A phenylalanine on a helix of 5'-fluoro-5'-deoxy-adenosine synthase from Bacillota formed the hydrophobic center of the target site, with an aspartate immediately beside it. A 66-residue minibinder covered this patch with its second and third helices. All structures and effects described here were predicted, and no binding measurements were involved.

Target sequence: MAANKPAIVMQTDFTKDISVCTMQGVCMMVDPELRVFDSTHEINSFDTYQASTSLSFVVDFWPAGTVFVSVVDPGVGTSRRACVAKLSNGSYVVTPDNGSLTHVKKYVGIDEVRVIDEKINRLKKTEKCNIFHGRDLFAYCAARLASGIITYEEVGGAYPVEEIIEHEIIPYQIADGVIKGMIDTADYHFGLICSNIPADVFEDEGIHYGDRLDVVIRRKGQEEPVYAGKVPFQPSFGAVAVGEPLLMVSETLQIQIAVNSRNMSEQYGIQVGPDWTIEMRKC

Starting binder sequence: SELRRRYEAIRAAFIERGFDQLANTLQKHYERFLEKGPDHPAAQQDQQDILDYGRRYLKIIIRMQQ

The two are predicted to dock like this:
Amino acid sequence: MAANKPAIVMQTDFTKDISVCTMQGVCMMVDPELRVFDSTHEINSFDTYQASTSLSFVVDFWPAGTVFVSVVDPGVGTSRRACVAKLSNGSYVVTPDNGSLTHVKKYVGIDEVRVIDEKINRLKKTEKCNIFHGRDLFAYCAARLASGIITYEEVGGAYPVEEIIEHEIIPYQIADGVIKGMIDTADYHFGLICSNIPADVFEDEGIHYGDRLDVVIRRKGQEEPVYAGKVPFQPSFGAVAVGEPLLMVSETLQIQIAVNSRNMSEQYGIQVGPDWTIEMRKC
Amino acid sequence: SELRRRYEAIRAAFIERGFDQLANTLQKHYERFLEKGPDHPAAQQDQQDILDYGRRYLKIIIRMQQ
Repeated sequence: MAANKPAIVMQTDFTKDISVCTMQGVCMMVDPELRVFDSTHEINSFDTYQASTSLSFVVDFWPAGTVFVSVVDPGVGTSRRACVAKLSNGSYVVTPDNGSLTHVKKYVGIDEVRVIDEKINRLKKTEKCNIFHGRDLFAYCAARLASGIITYEEVGGAYPVEEIIEHEIIPYQIADGVIKGMIDTADYHFGLICSNIPADVFEDEGIHYGDRLDVVIRRKGQEEPVYAGKVPFQPSFGAVAVGEPLLMVSETLQIQIAVNSRNMSEQYGIQVGPDWTIEMRKC
Repeated sequence: SELRRRYEAIRAAFIERGFDQLANTLQKHYERFLEKGPDHPAAQQDQQDILDYGRRYLKIIIRMQQ
């Protein structure tokens, strides 16, 4: 059977610039028949938690064998492992092992993980450059794997899946009419703050558009809320005035909060990850 | 049970719509839940994960295909 080679799907925190172009170029230099796609390059700088949620959202929408490249690498040039994880769905993730595999490990499954052997899987022309592993290591290794130049076993030595670096995940909870979760992601350009609370939770709890909720956002270790307000649940920004807050359903069908025509994350200094909780109660 | 009924309906819908990867991942969640049993400390969270994965992704793919 002469099937197409697996796709390569990339995500980074680089923004879509010349660095991404050179990663794509390295893939073409390895094998011009490869198909390289972008997921997103707008992950917040150095945010390995967001890299993890972003990756987990997409991997089951692609065929088995797809090679995902995730490069959010605050530890580049340090002792962090560069790895290829074999997902239980038959796809692969090429990434620094820095928490970026947290959500795929939990929600998709990882069968094996291997340290990338840099002697055979690093681009040799750039051996003197130790600061751009996205091009020289991760894209190059992904291209060799996707093209069939190497097998998965030839990536490098396996290590225990239990040693994969993981972020804490705080699952949402519902108790006594209070829905409590954490801030999972943020839209970099608009300051939309997305929780880990599925929209179906609102439906199950009898919360409908037009209802108002008491919303409290806290940072771990601080007594005072970073944000507190009475916020309407609405289908779109147009349902509230400029400068007014709303709860909405995100494109990933999770509950998000925003301020119409403002950047709420900048306004209140709200970030993502397990240090950031959100509580909601119908008024 | 109600969880089994919902799981089976969602899994069938994923397969019918051509999303075998989603169906397989949902099945693995359900199998892990069954292996642990209802008395395991994680049982409630596992049930929540099954329904969240299933319902949310099914609604997403329905929107994509409209």

Each design was made by mutating the running best, initially the starting binder.

Design 1 carried Q21I+Y57E. Binder Q21 had lain against target D60 and A64 and hydrogen-bonded to the N89 backbone, while binder Y57 had covered target F57 and F61. For predicted binding, the pair was very harmful. No reliable pose emerged, but a lost hydrogen bond and a charge placed against aromatic rings were both plausible causes.

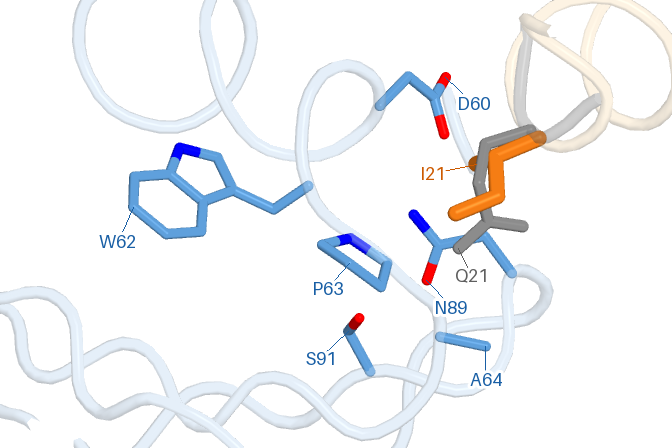
Q21I overlaid on the earlier pose, with the old side chain gray, the new one orange, and target residues including D60, A64 and N89 blue. The close-ups each come from a single predicted structure, whose polar contacts are dashed; the text follows the consensus of the predictions, so the two can differ.

Design 2 changed the same helix 2 glutamine alone, as Q21R. This greatly weakened predicted affinity. The new contacts were uncertain, although arginine may have been too long to reproduce the amide's bond to the target backbone.

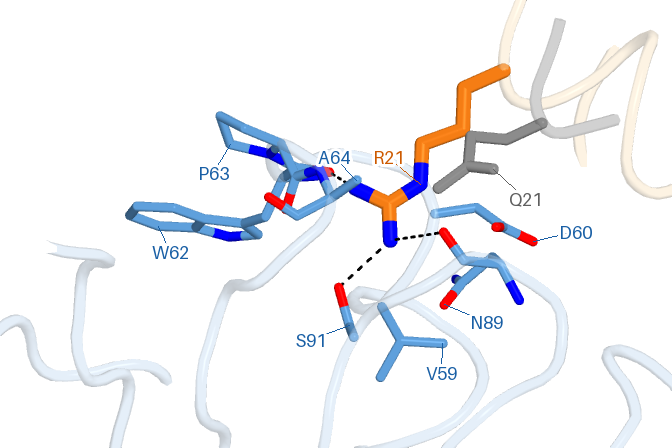
Q21R near target D60, W62, A64 and N89.

Design 3 introduced Y53F+K59R in helix 3. Binder Y53 had hydrogen-bonded to target D60, and binder K59 had formed salt bridges with target D200 and E203. The result was expected to bind far less well than the running best and could not be placed reliably. Arginine kept the charge, making the missing hydroxyl the likelier cause, though neither mutation was tested alone.

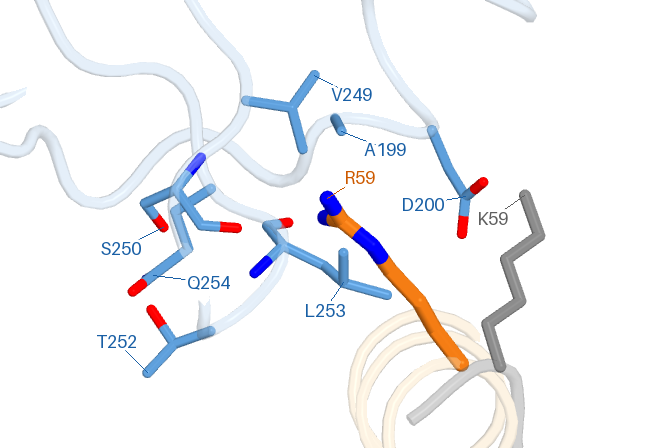
K59R overlaid on the earlier pose near target D200, T252 and L253.

Design 4, R56S, replaced a helix 3 arginine that had hydrogen-bonded to the target T252 backbone and rested against L253 and Q254. The modelled effect on binding was severely harmful. No dependable pose was obtained, and serine was probably too short to reach these partners.

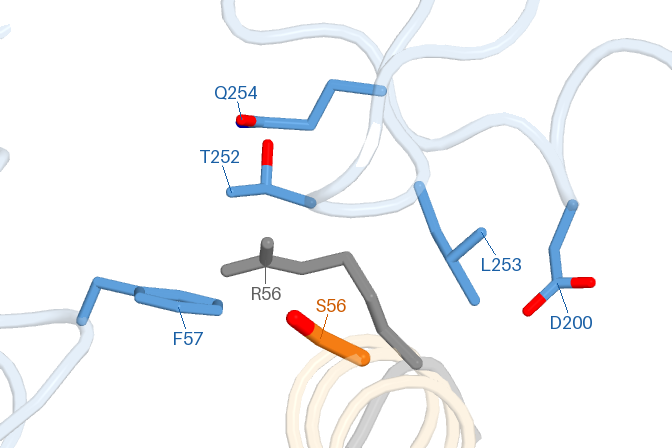
R56S overlaid on the earlier pose near target T252, L253 and Q254.

Design 5 combined Q21R+D52Q, altering both the glutamine bonded to target N89 and an aspartate that had hydrogen-bonded to target Y172 and touched P198. Predicted affinity fell sharply, and the contacts were unresolved. Q21R had been damaging by itself, so little could be concluded about D52Q.

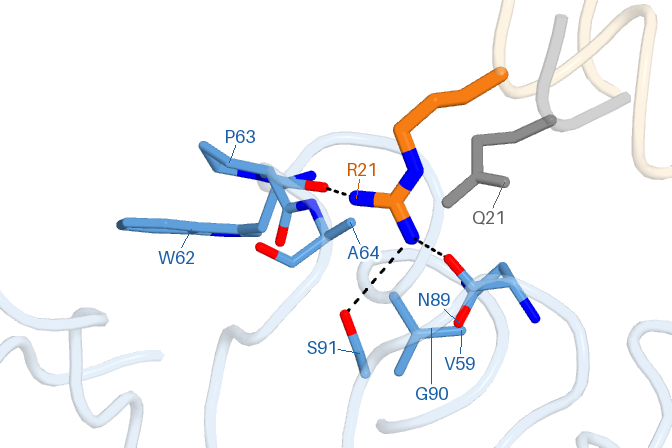
Q21R near target P63, A64, N89 and S91.

Design 6, Q48Y+D52N, changed the two helix 3 residues that had hydrogen-bonded to target Y172. In predicted binding it was inferior to the running best. With no trustworthy pose, either the bulk of tyrosine or the weaker hydrogen-bond acceptor offered by asparagine could have been responsible.

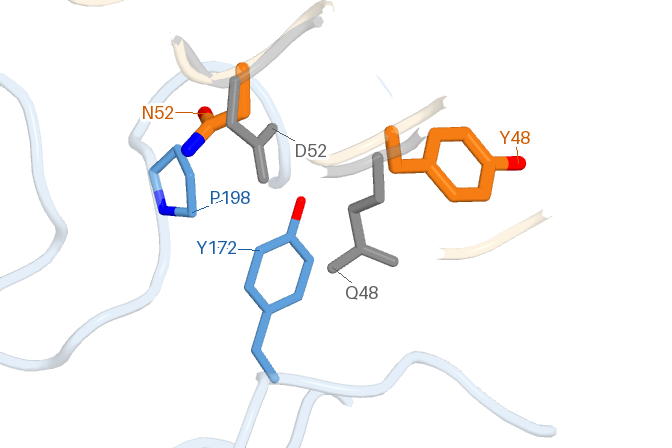
Q48Y+D52N overlaid on the earlier pose beside target Y172 and P198.

Design 7 carried Y53F+I60V. Binder Y53 had bonded to target D60, and binder I60 had nestled among target F57, F61, T252 and L253. The pair was highly detrimental to computed binding and left the pose uncertain. Removing a hydroxyl and a methyl group may have cost both a polar link and close packing.

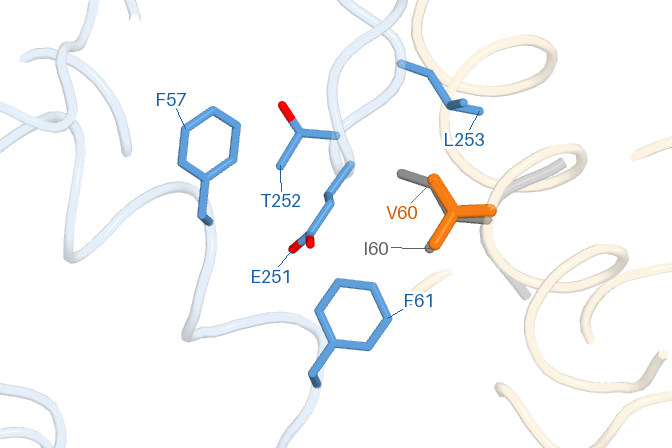
I60V among target F57, F61, T252 and L253.

Design 8 introduced Q45I+R56K at binder positions that had touched target P171 and the T252–Q254 segment, respectively. It weakened predicted affinity substantially. New contacts could not be assigned, but if position 56 was responsible, positive charge alone did not replace arginine's reach and hydrogen-bonding geometry.

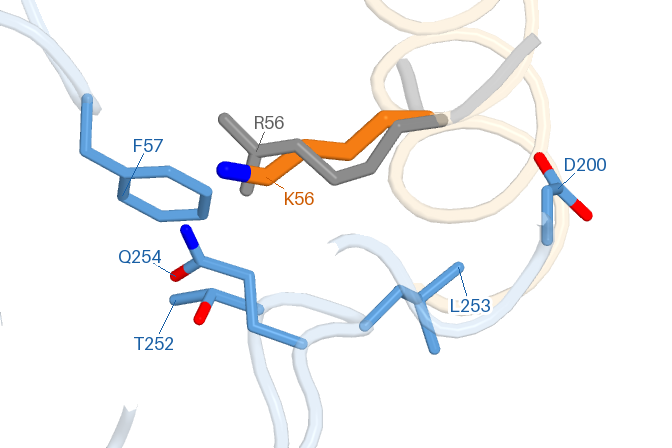
R56K overlaid on the earlier pose near target D200, T252 and Q254.

Design 9 placed L22K+K28Y in helix 2. Binder L22 had packed against target D60 and F61, and binder K28 had hydrogen-bonded to the target S88 backbone. The design was predicted to be far inferior to the running best. Its placement was unclear, although a charged lysine against target F61 was one plausible liability.

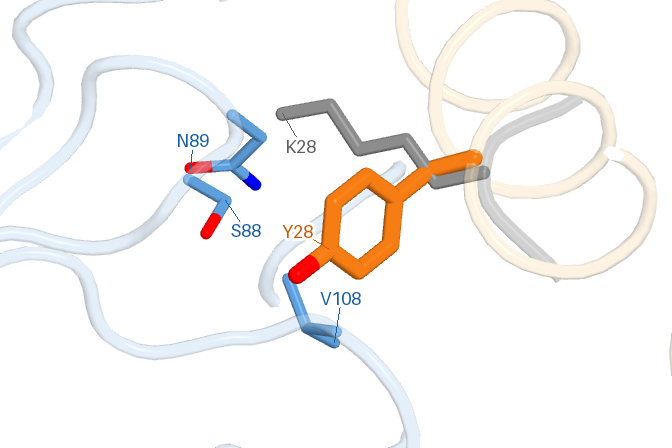
K28Y overlaid on the earlier pose near target S88, N89 and V108.

Design 10, H29E, replaced a helix 2 histidine that had leaned on target Y107 and hydrogen-bonded to its backbone. For modelled binding, this was very harmful. No pose was well supported, but glutamate may have been poorly tolerated near an aromatic ring and backbone carbonyls.

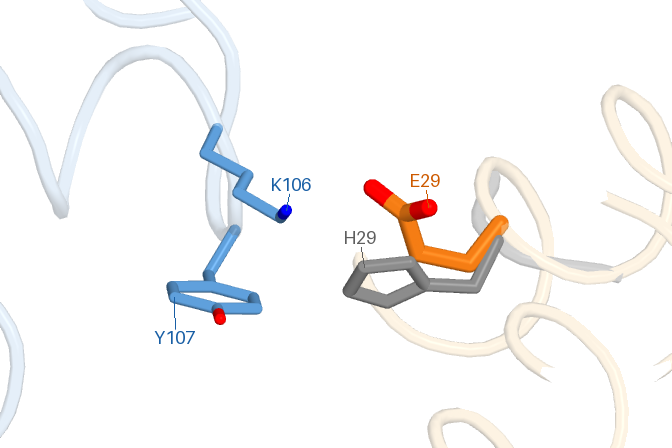
H29E overlaid on the earlier pose beside target K106 and Y107.

Design 11, R56N+R63F, removed two binder arginines that had both touched target L253. Predicted affinity dropped steeply, without a credible pose. As with serine, a short side chain at position 56 probably missed the target T252 backbone, though R63F may have contributed. The starting binder remained the running best.

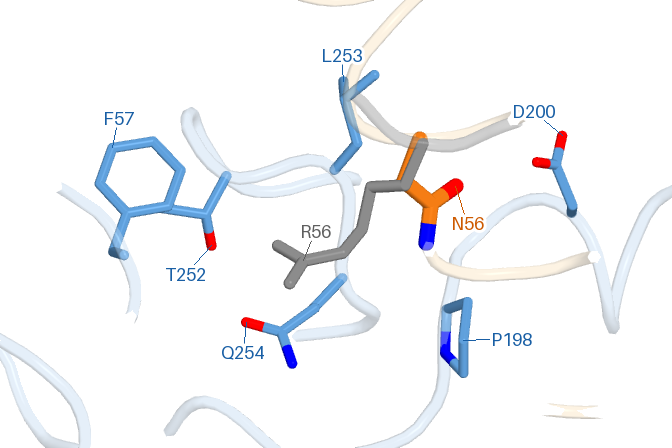
R56N overlaid on the earlier pose near target T252, L253 and Q254.

Design 12 carried H29M+Q48L, replacing binder residues that had hydrogen-bonded to the target Y107 backbone and to target Y172, respectively. In predicted binding it was far superior to the running best, and both mutations were carried forward. Binder M29 packed against target Y107, whereas binder L48 only grazed target Y172.

Elsewhere, binder R32 and D49 gained contacts with target Y107, binder Y57 bonded to the target F57 backbone, and binder K28 lost its packing on target S88. Flexible, uncharged methionine may have suited the tyrosine ring better than histidine or glutamate did, but its contribution was not isolated.

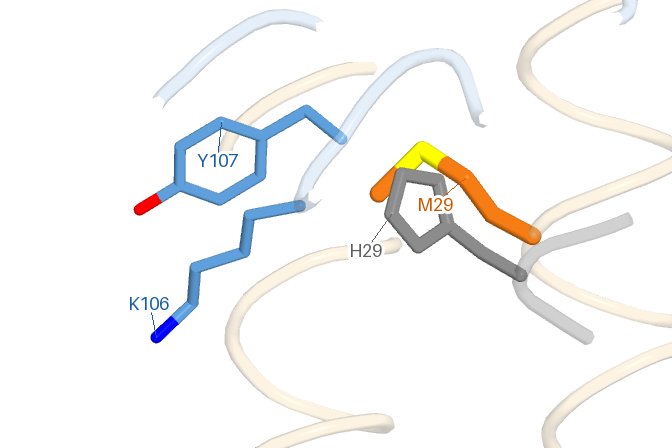
H29M beside target K106 and Y107.

Design 13 added R55H+R56L. Binder R55 had formed salt bridges with target D200 and D204, and binder R56 had hydrogen-bonded to target Q254 and the T252 backbone. The pair was very harmful to predicted binding and was discarded. The pose was indeterminate, but mostly neutral histidine and nonpolar leucine were unlikely to preserve those interactions.

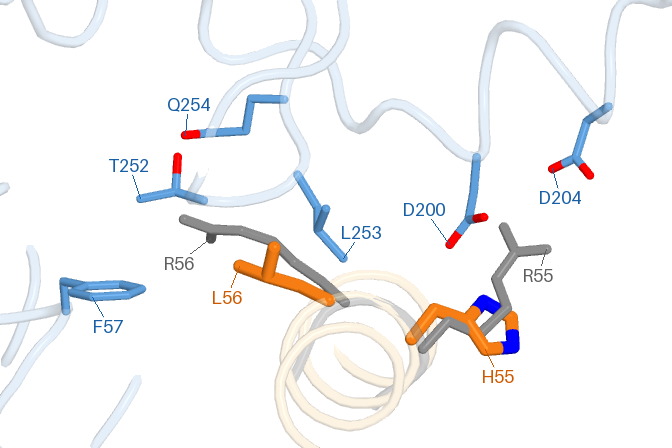
R55H+R56L overlaid on the earlier pose near target D200, D204, T252 and Q254.

Design 14, L48Q+I61V, changed two helix 3 residues that had only brushed target Y172 and F61, respectively. It improved predicted affinity and became the running best. The restored binder Q48 lay against target Y172 without its original hydrogen bond, while binder V61 and L22 both packed against target F61. The smaller valine may have let the helices settle around that ring. The reversion also suggested that Q48L had not been essential to the earlier gain.

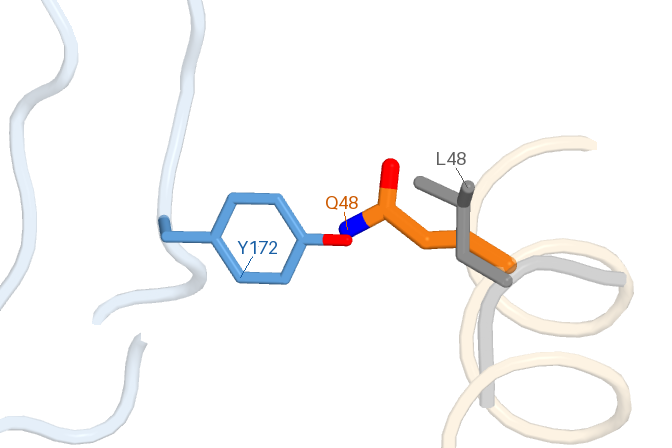
L48Q beside target Y172.

Design 15, Y53K, replaced the binder tyrosine that had hydrogen-bonded to target D60. It was expected to bind better than the running best and was retained. Binder K53 formed a salt bridge with target D60 and a hydrogen bond to the Y107 backbone. Binder R32 switched its bond from the backbone of target Y107 to that of V108, binder D49 paired with target K106, and binder Q21 reached target P63. Lysine probably helped by adding a complementary charge while remaining a hydrogen-bond donor, whereas phenylalanine had offered neither.

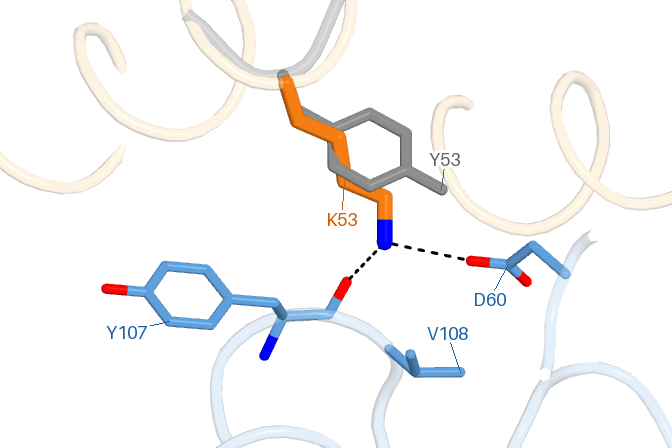
Y53K near target D60, Y107 and V108.

Design 15 was the best overall. It differed from the start by H29M+Y53K+I61V and was predicted to bind far better, with a confidently modelled interface.

Final binder sequence: SELRRRYEAIRAAFIERGFDQLANTLQKMYERFLEKGPDHPAAQQDQQDILDKGRRYLKIVIRMQQ

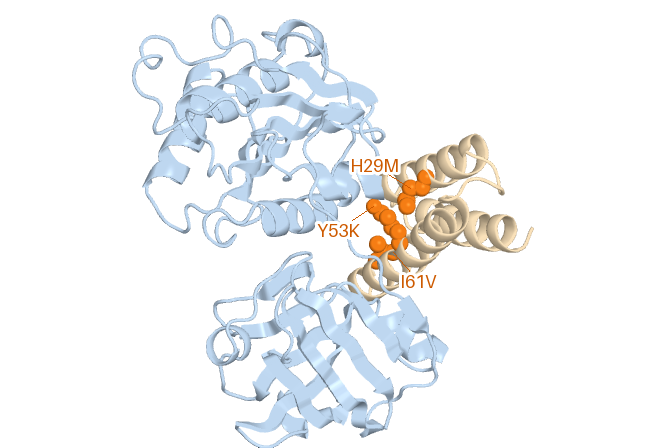
The final complex, with the target pale blue, the binder pale orange, and side chains differing from the start shown as orange spheres.

Overall, the predictions favored hydrophobic cover for target F57 and F61, supplied by binder F19, L22, Y57, I60, V61 and M64. Around this core, they favored positive side chains facing acidic ones: binder K53 at target D60, and binder R55 and K59 at target D200, E203 and D204. Single mutations supported lysine at binder position 53, arginine at 56 and glutamine at 21, each of which bonded to the target backbone. Binder Q48 and D52 were retained against target Y172. Methionine was the preferred residue at binder position 29, although it made no clear target contact in the final model.

The predictions most directly disfavored serine at binder position 56, arginine at 21 and glutamate at 29, and every design lacking R56 fared far worse. Paired mutations argued more tentatively against adding charge to the hydrophobic cover, shortening binder I60, or leaving binder position 53 without a donor for target D60.